Engineer: The site is a helical surface where acidic and basic side chains are interspersed with small alanines, so a binder has to fit a mixture of charges and nonpolar patches. The target is a DUF1090 domain-containing protein from Enterobacteriaceae, and the binder is a nanobody, numbered sequentially rather than by an antibody scheme.

Target: MKYSTALALVLLSLSTASQAASLCQQKEQEILREIGYAEKHDNQNRVKGLKKALSEQRANCSDAKLHADHQEKIARQKAEISEREGELAEAKQKGDADKIAKREHKLNEARAELKELEARDY

Starting nanobody: QVQLQESGGGLVQAGGSLRLSCAASGSISGFYTTTWYRQAPGKQREWVATMGSRGRTYYASSVEGRFTLSRDNAKNTVYLQMNSLKPEDTAVYYCNLRRRGAEYWGQGTQVTVSS

Modelled complex:
Amino acid sequence: MKYSTALALVLLSLSTASQAASLCQQKEQEILREIGYAEKHDNQNRVKGLKKALSEQRANCSDAKLHADHQEKIARQKAEISEREGELAEAKQKGDADKIAKREHKLNEARAELKELEARDY
Amino acid sequence: QVQLQESGGGLVQAGGSLRLSCAASGSISGFYTTTWYRQAPGKQREWVATMGSRGRTYYASSVEGRFTLSRDNAKNTVYLQMNSLKPEDTAVYYCNLRRRGAEYWGQGTQVTVSS
Repeated sequence: MKYSTALALVLLSLSTASQAASLCQQKEQEILREIGYAEKHDNQNRVKGLKKALSEQRANCSDAKLHADHQEKIARQKAEISEREGELAEAKQKGDADKIAKREHKLNEARAELKELEARDY
Repeated sequence: QVQLQESGGGLVQAGGSLRLSCAASGSISGFYTTTWYRQAPGKQREWVATMGSRGRTYYASSVEGRFTLSRDNAKNTVYLQMNSLKPEDTAVYYCNLRRRGAEYWGQGTQVTVSS
């Protein structure tokens, strides 16, 4: 009779945490990309406006503020979804097929917007 | 057409509690949301909490678990219960009411939390 003992190897994986760009850095990079696009298309009025926005961004940005503003947008969108759900429920009680379809469409639009907001960091 | 009156601010020691009120008067009808903001001296205004028209509540991460919204529909009043207060909660608290096509602000109420 052969007895085999299975040795369990505990593999310790070392992962290096990568530093993500701050929210302010991410927003600055977005404005810079928009400037590049506007310059490539010779849209000088848009370039001027974006350069002003860049200057204001560099002077005034706070990661805490961007995070709080994003949380607020999400909360307001969730409140809008709840409102659209109430409107759909009222339409269903009345049995108005055209209103039901319209309210479902608005609710789906609101839910899609929330999904987009939640996919963003700011 | 809609007037908002905040009340309930004051001075409290850290760890204490306050309840703010936002009473709405005037022509109020339909669906509306009520939001609390706060602003400390030298800082940008900060979102605190929102109550949707159907009563769902949402909180900033800095206050979640400590602050609670409630509503008395008969009085058209939203309350912000603030527990476990910290010195960093010191600010002027503003009430905002929003409905389709309109937005209204109160005058603010001072909350001061001493250490």

Analyst: All structures here are modeled, so every effect on binding is a prediction rather than a measurement. In the starting framework, Y37 hydrogen-bonds to target E72 and R76, Q44 rests against target K65, and W47 covers target Q71, E72 and A75. The CDR loops meet the helix farther along.

Engineer: What does R100Q do in CDR3?

Analyst: Binder R100 sits near target R84, another positive charge. The substitution is expected to hurt badly. The mutant has no reliable bound position, so contacts cannot explain why removing an apparent repulsion costs so much.

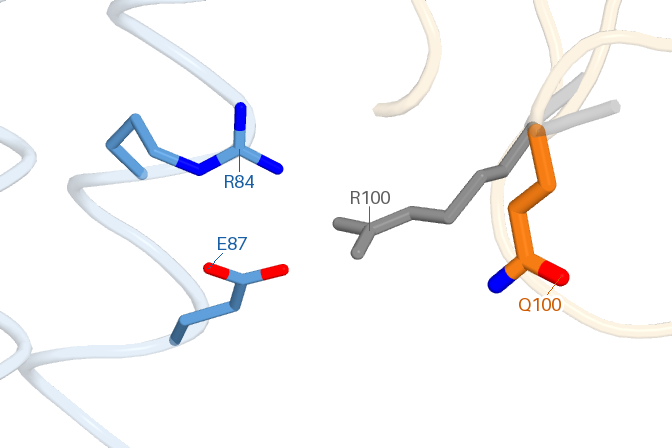
R100Q is overlaid on the baseline pose near target R84 and E87, with the old side chain gray, the new one orange and target residues blue. In every panel, a dashed line is a polar contact in that particular model; the discussion ignores those that don't recur across predictions.

Engineer: What about R54G with Y58K, both in CDR2?

Analyst: Binder R54 lies against target S82 and G86, while Y58 spans target A75, K78 and A79. Together the substitutions are expected to hurt greatly, and the binding geometry becomes uncertain. Losing two packing surfaces is a plausible cause, though this mutant cannot separate them.

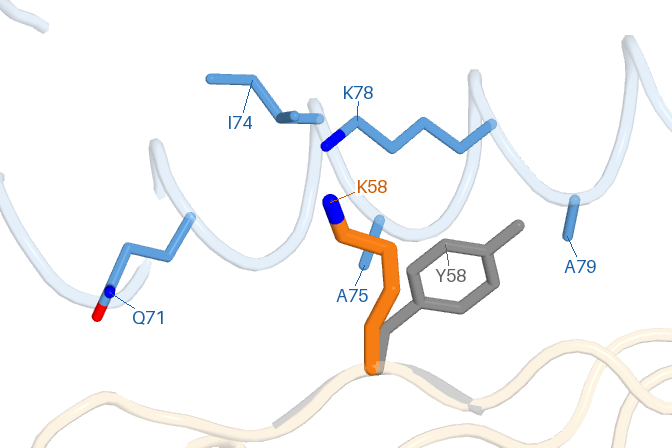
Y58K is overlaid on the baseline pose beside target A75, K78 and A79.

Engineer: And R54Y alone?

Analyst: This puts an aromatic ring where arginine meets target S82 and G86. It is expected to hurt severely. No dependable complex emerges; perhaps the rigid ring cannot follow the helix as the flexible arginine does.

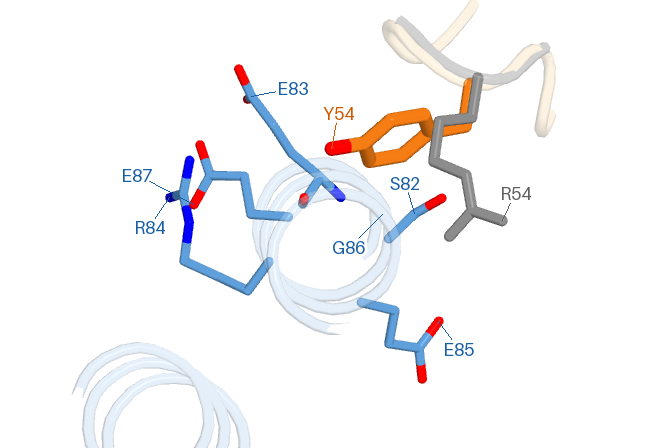
R54Y is overlaid on the baseline pose near target S82 and G86.

Engineer: How does CDR1 take F31E with T35V?

Analyst: Binder F31 leans on target E83, and T35 grazes target R76. The pair is expected to hurt heavily, leaving the nanobody's placement unresolved. A glutamate near target E83 could be repelled, but the loss of threonine's hydroxyl may also matter.

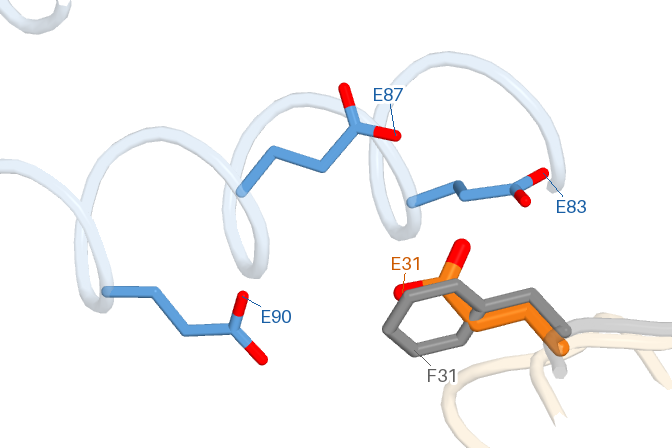
F31E is overlaid on the baseline pose near target E83, E87 and E90.

Engineer: What happens with Y32R in the same loop?

Analyst: Binder Y32 has no persistent target contact. Arginine is expected to help, and this mutant becomes the baseline. R32 forms a salt bridge with target E83, although it also approaches the positive target R84. Binder F31 loses its contact with E83, while binder R98 settles against target R76. The gain could come from the new charge or from removing the tyrosine.

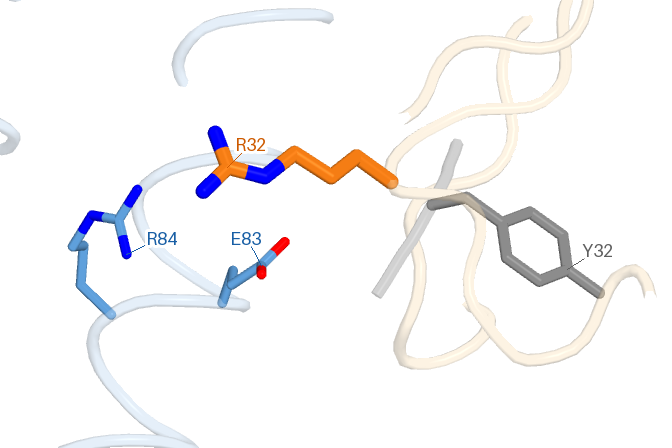
Y32R is shown with target E83 and R84.

Engineer: With R32 in place, what about R56D in CDR2 and G101S in CDR3?

Analyst: Binder R56 only brushes target S82, and G101 makes no lasting contact. The pair is expected to help, so both join the baseline. D56 lightly contacts target K78, A79 and S82, S101 still has no steady partner, and binder Y58 gains a hydrogen bond to the K78 backbone. An acid may suit the neighborhood of that lysine better than arginine does, but neither substitution is isolated.

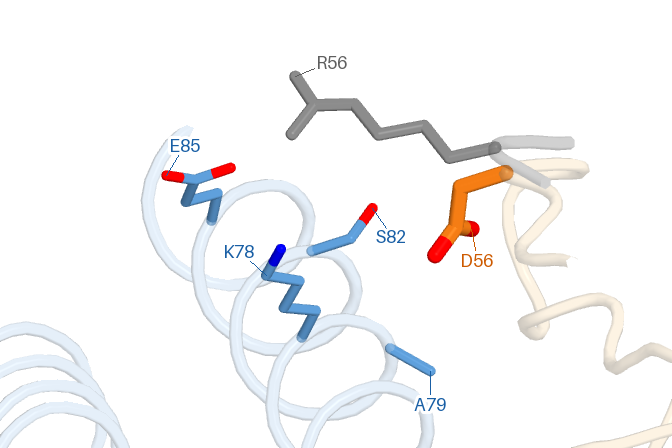
R56D is shown with target K78, A79, S82 and E85.

Engineer: What does G52F do?

Analyst: Binder G52, in CDR2, just reaches target A79. Phenylalanine is expected to hurt greatly. The mutant lacks a trustworthy bound arrangement, possibly because a ring has no room so close to the helix.

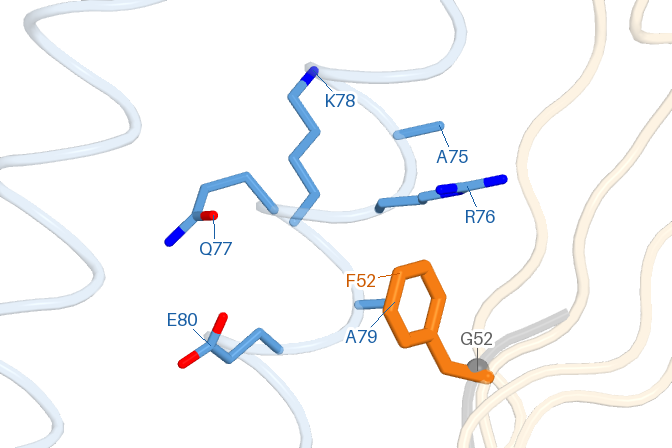
G52F is overlaid on the baseline pose near target A75, R76 and A79.

Engineer: And G52N?

Analyst: A smaller, polar residue now replaces the glycine beside target A79. This too is expected to hurt badly, again without a reliable placement. Two such different side chains faring alike suggests that the position needs glycine's small size or backbone freedom.

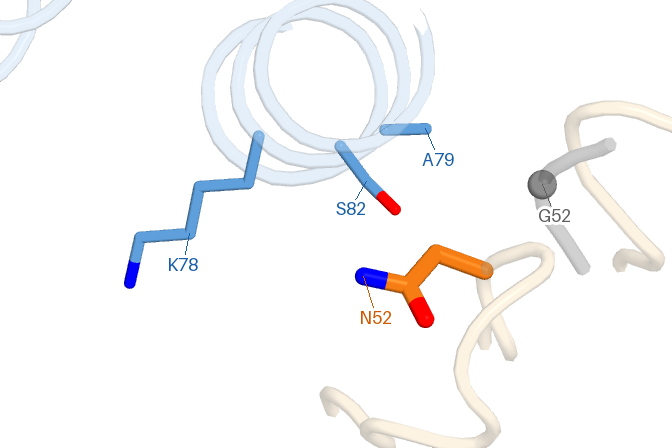
G52N is shown with target K78, A79 and S82.

Engineer: How about R32H with D56N?

Analyst: Binder R32 pairs with target E83, and D56 skims target K78, A79 and S82. The combination is expected to hurt. H32 holds no steady contact, and although N56 hydrogen-bonds to S82, binder Y58 loses its bond to the K78 backbone. The acid may help position CDR2, but histidine could share the blame.

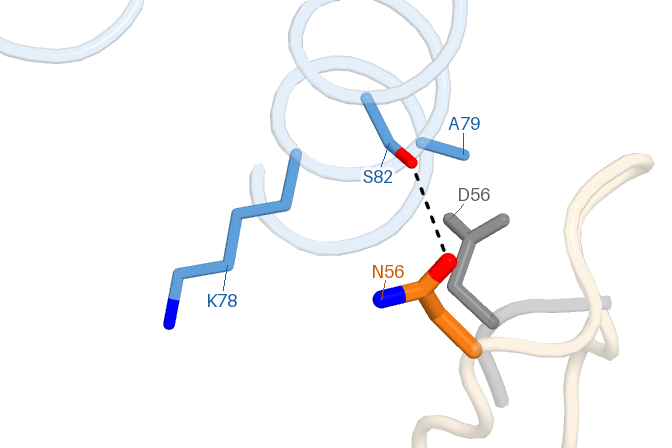
D56N is shown with target K78, A79 and S82.

Engineer: What about R32K with Y58L?

Analyst: Binder R32 bridges to target E83, while Y58 covers target A75, K78 and A79 and bonds to the backbone. These substitutions are expected to hurt severely. K32 forms a salt bridge with target E80 and rests on E83, while L58 contacts target I74 and A75. Binder T50 also meets A75, and binder R54 pairs with target E85. The new contacts probably cannot replace tyrosine's ring and hydrogen bond, though the two effects are entangled.

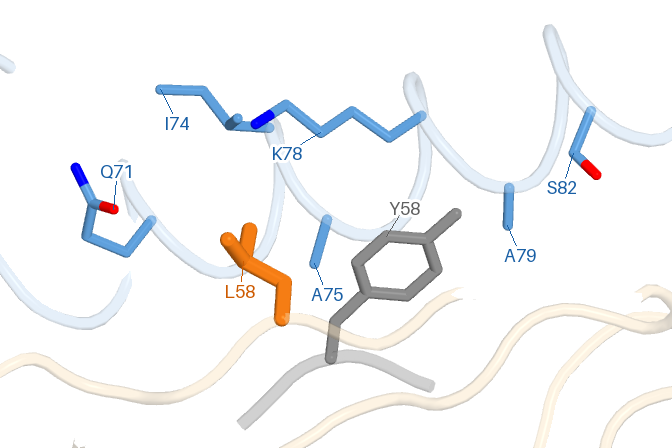
Y58L is shown with target I74, A75, K78 and A79.

Engineer: And R32I with D56V?

Analyst: Nonpolar residues replace the arginine at target E83 and the aspartate near target K78. This is expected to hurt. I32 grazes target A79 and E80, and V56 has no stable contact. Binder S53 gains a hydrogen bond to E83, and binder R100 gains salt bridges to target E80 and E87. However, binder Y37 loses its bond to target R76, and Y58 loses both its K78 bond and its A79 contact. The nanobody may be shifting away from more valuable interactions.

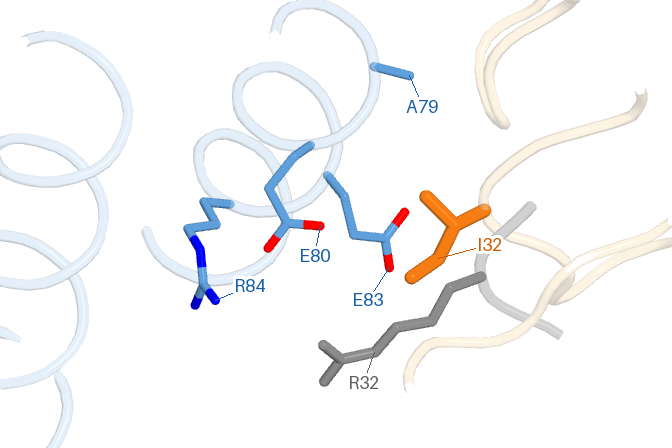
R32I is shown with target A79, E80, E83 and R84.

Engineer: What does S53I do in CDR2?

Analyst: Binder S53 makes only glancing contact with target E83. Isoleucine is expected to make little difference, so the baseline keeps serine. I53 does press against E83, but nonpolar contact with a charged residue may offer little.

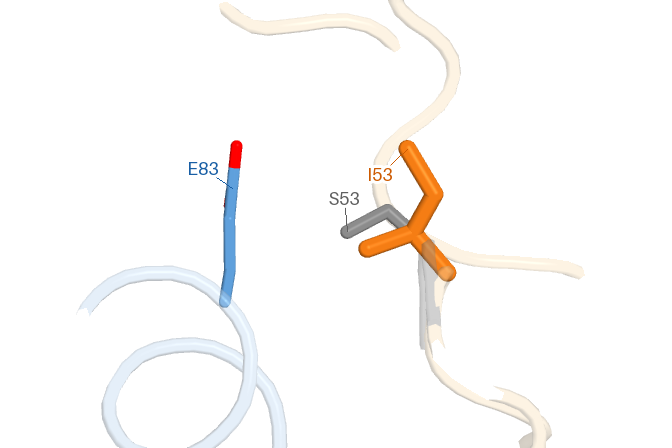
S53I is shown with target E83.

Engineer: What about R32Q alone?

Analyst: This removes the charge that pairs with target E83 and sits near target R84. It is expected to neither help nor hurt appreciably, and the baseline stands. Q32 has no persistent contact, so the salt bridge appears dispensable, perhaps because the neighboring repulsion offsets it.

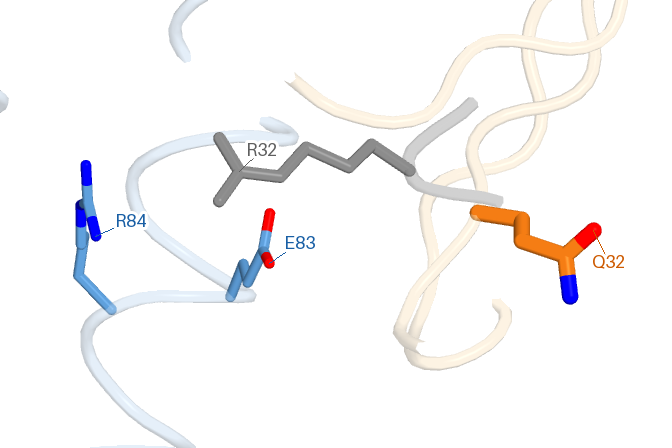
R32Q is shown with target E83 and R84.

Engineer: And R54G by itself?

Analyst: In the baseline, binder R54 hydrogen-bonds to the backbone of target S82 and lies over target G86. Glycine is expected to hurt greatly. G54 merely brushes S82, binder Y58 loses its bond to target K78 and its contact with A79, and binder R32 is no longer near target R84. R54 plausibly anchors the loop and so supports Y58.

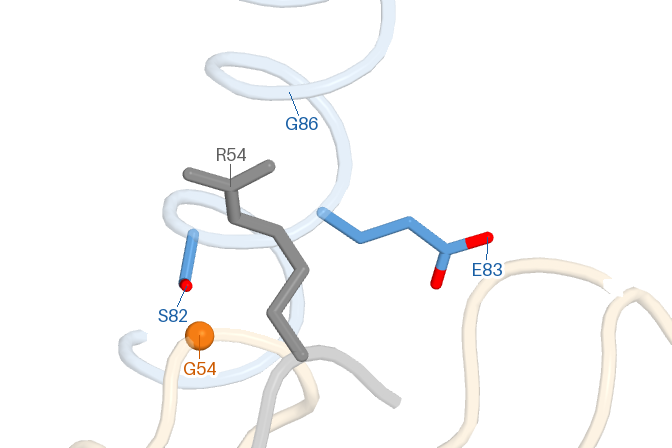
R54G is shown with target S82, E83 and G86.

Engineer: How does R32V fare?

Analyst: A short, branched residue replaces the partner of target E83. Binding is expected to stay about the same, and R32 remains in the baseline. V32 scarcely reaches E83. Since glutamine and valine both serve, the benefit of Y32R may come mainly from removing tyrosine. Their tolerance also points toward D56 as the costly loss in the R32H and R32I pairs, without proving it.

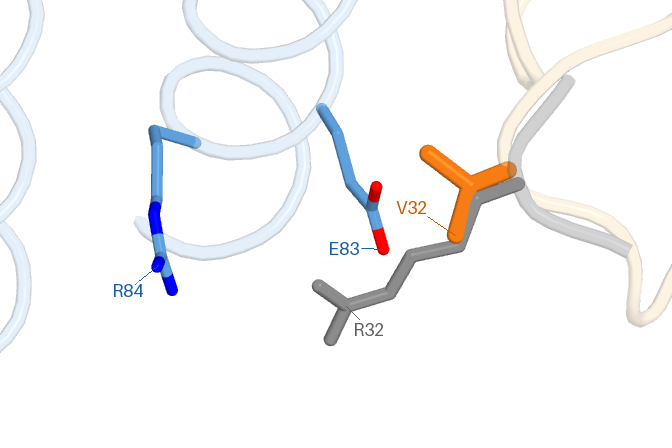
R32V is shown with target E83 and R84.

Engineer: What about Y58R with R98Q?

Analyst: Binder Y58 spans target A75, K78 and A79, and R98, in CDR3, rests against target R76 despite their like charges. The pair is expected to hurt heavily, with no well-defined complex. Losing tyrosine would fit the other mutants at position 58, but R98Q may contribute.

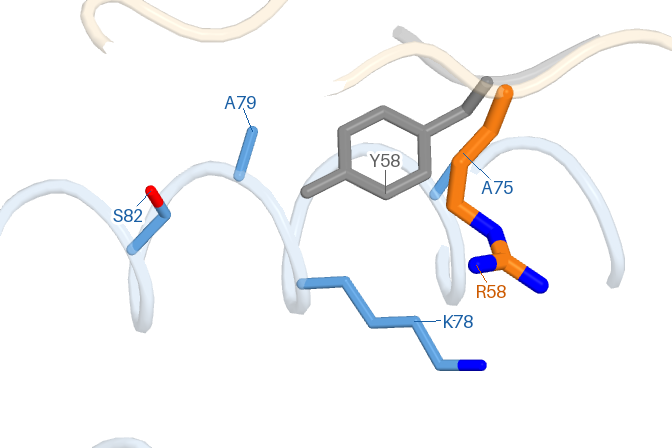
Y58R is shown with target A75, K78, A79 and S82.

Engineer: Which design comes out best overall?

Analyst: The one carrying Y32R, R56D and G101S. Together they are expected to help greatly relative to the start, and the modeled interface is moderately confident.

Its sequence: QVQLQESGGGLVQAGGSLRLSCAASGSISGFRTTTWYRQAPGKQREWVATMGSRGDTYYASSVEGRFTLSRDNAKNTVYLQMNSLKPEDTAVYYCNLRRRSAEYWGQGTQVTVSS

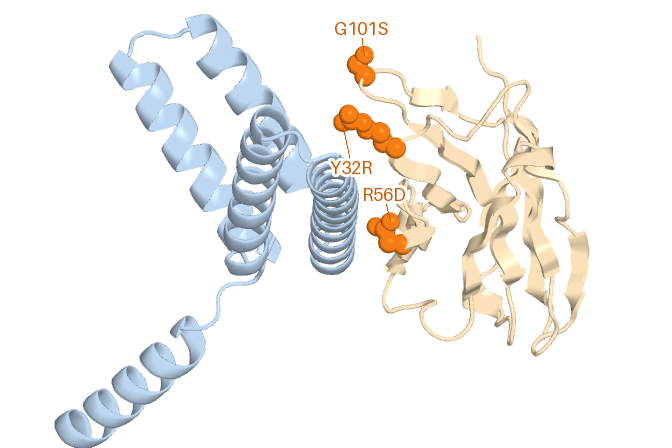
The whole complex is shown with the target pale blue, the binder pale orange and the side chains that differ from the start as orange spheres.

Engineer: So what does this target want from a binder?

Analyst: The predictions favor a CDR2 that fits closely along the helix. That means glycine at binder position 52 beside target A79, and arginine at 54 reaching the target backbone at S82. They also favor tyrosine at 58 across target A75, K78 and A79, although every replacement there comes with another substitution. Aspartate at 56 is favored in company with serine at 101. Framework Y37, Q44, R45 and W47 contact the target between K65 and R76, but their alternatives are untested.

Binder position 32 accepts arginine, glutamine or valine in place of tyrosine, and 53 accepts serine or isoleucine. The predictions argue against adding a side chain at 52, replacing R54, or trading the contacts of Y58 for salt bridges elsewhere. They also favor keeping binder R100, even beside a positive charge on the target.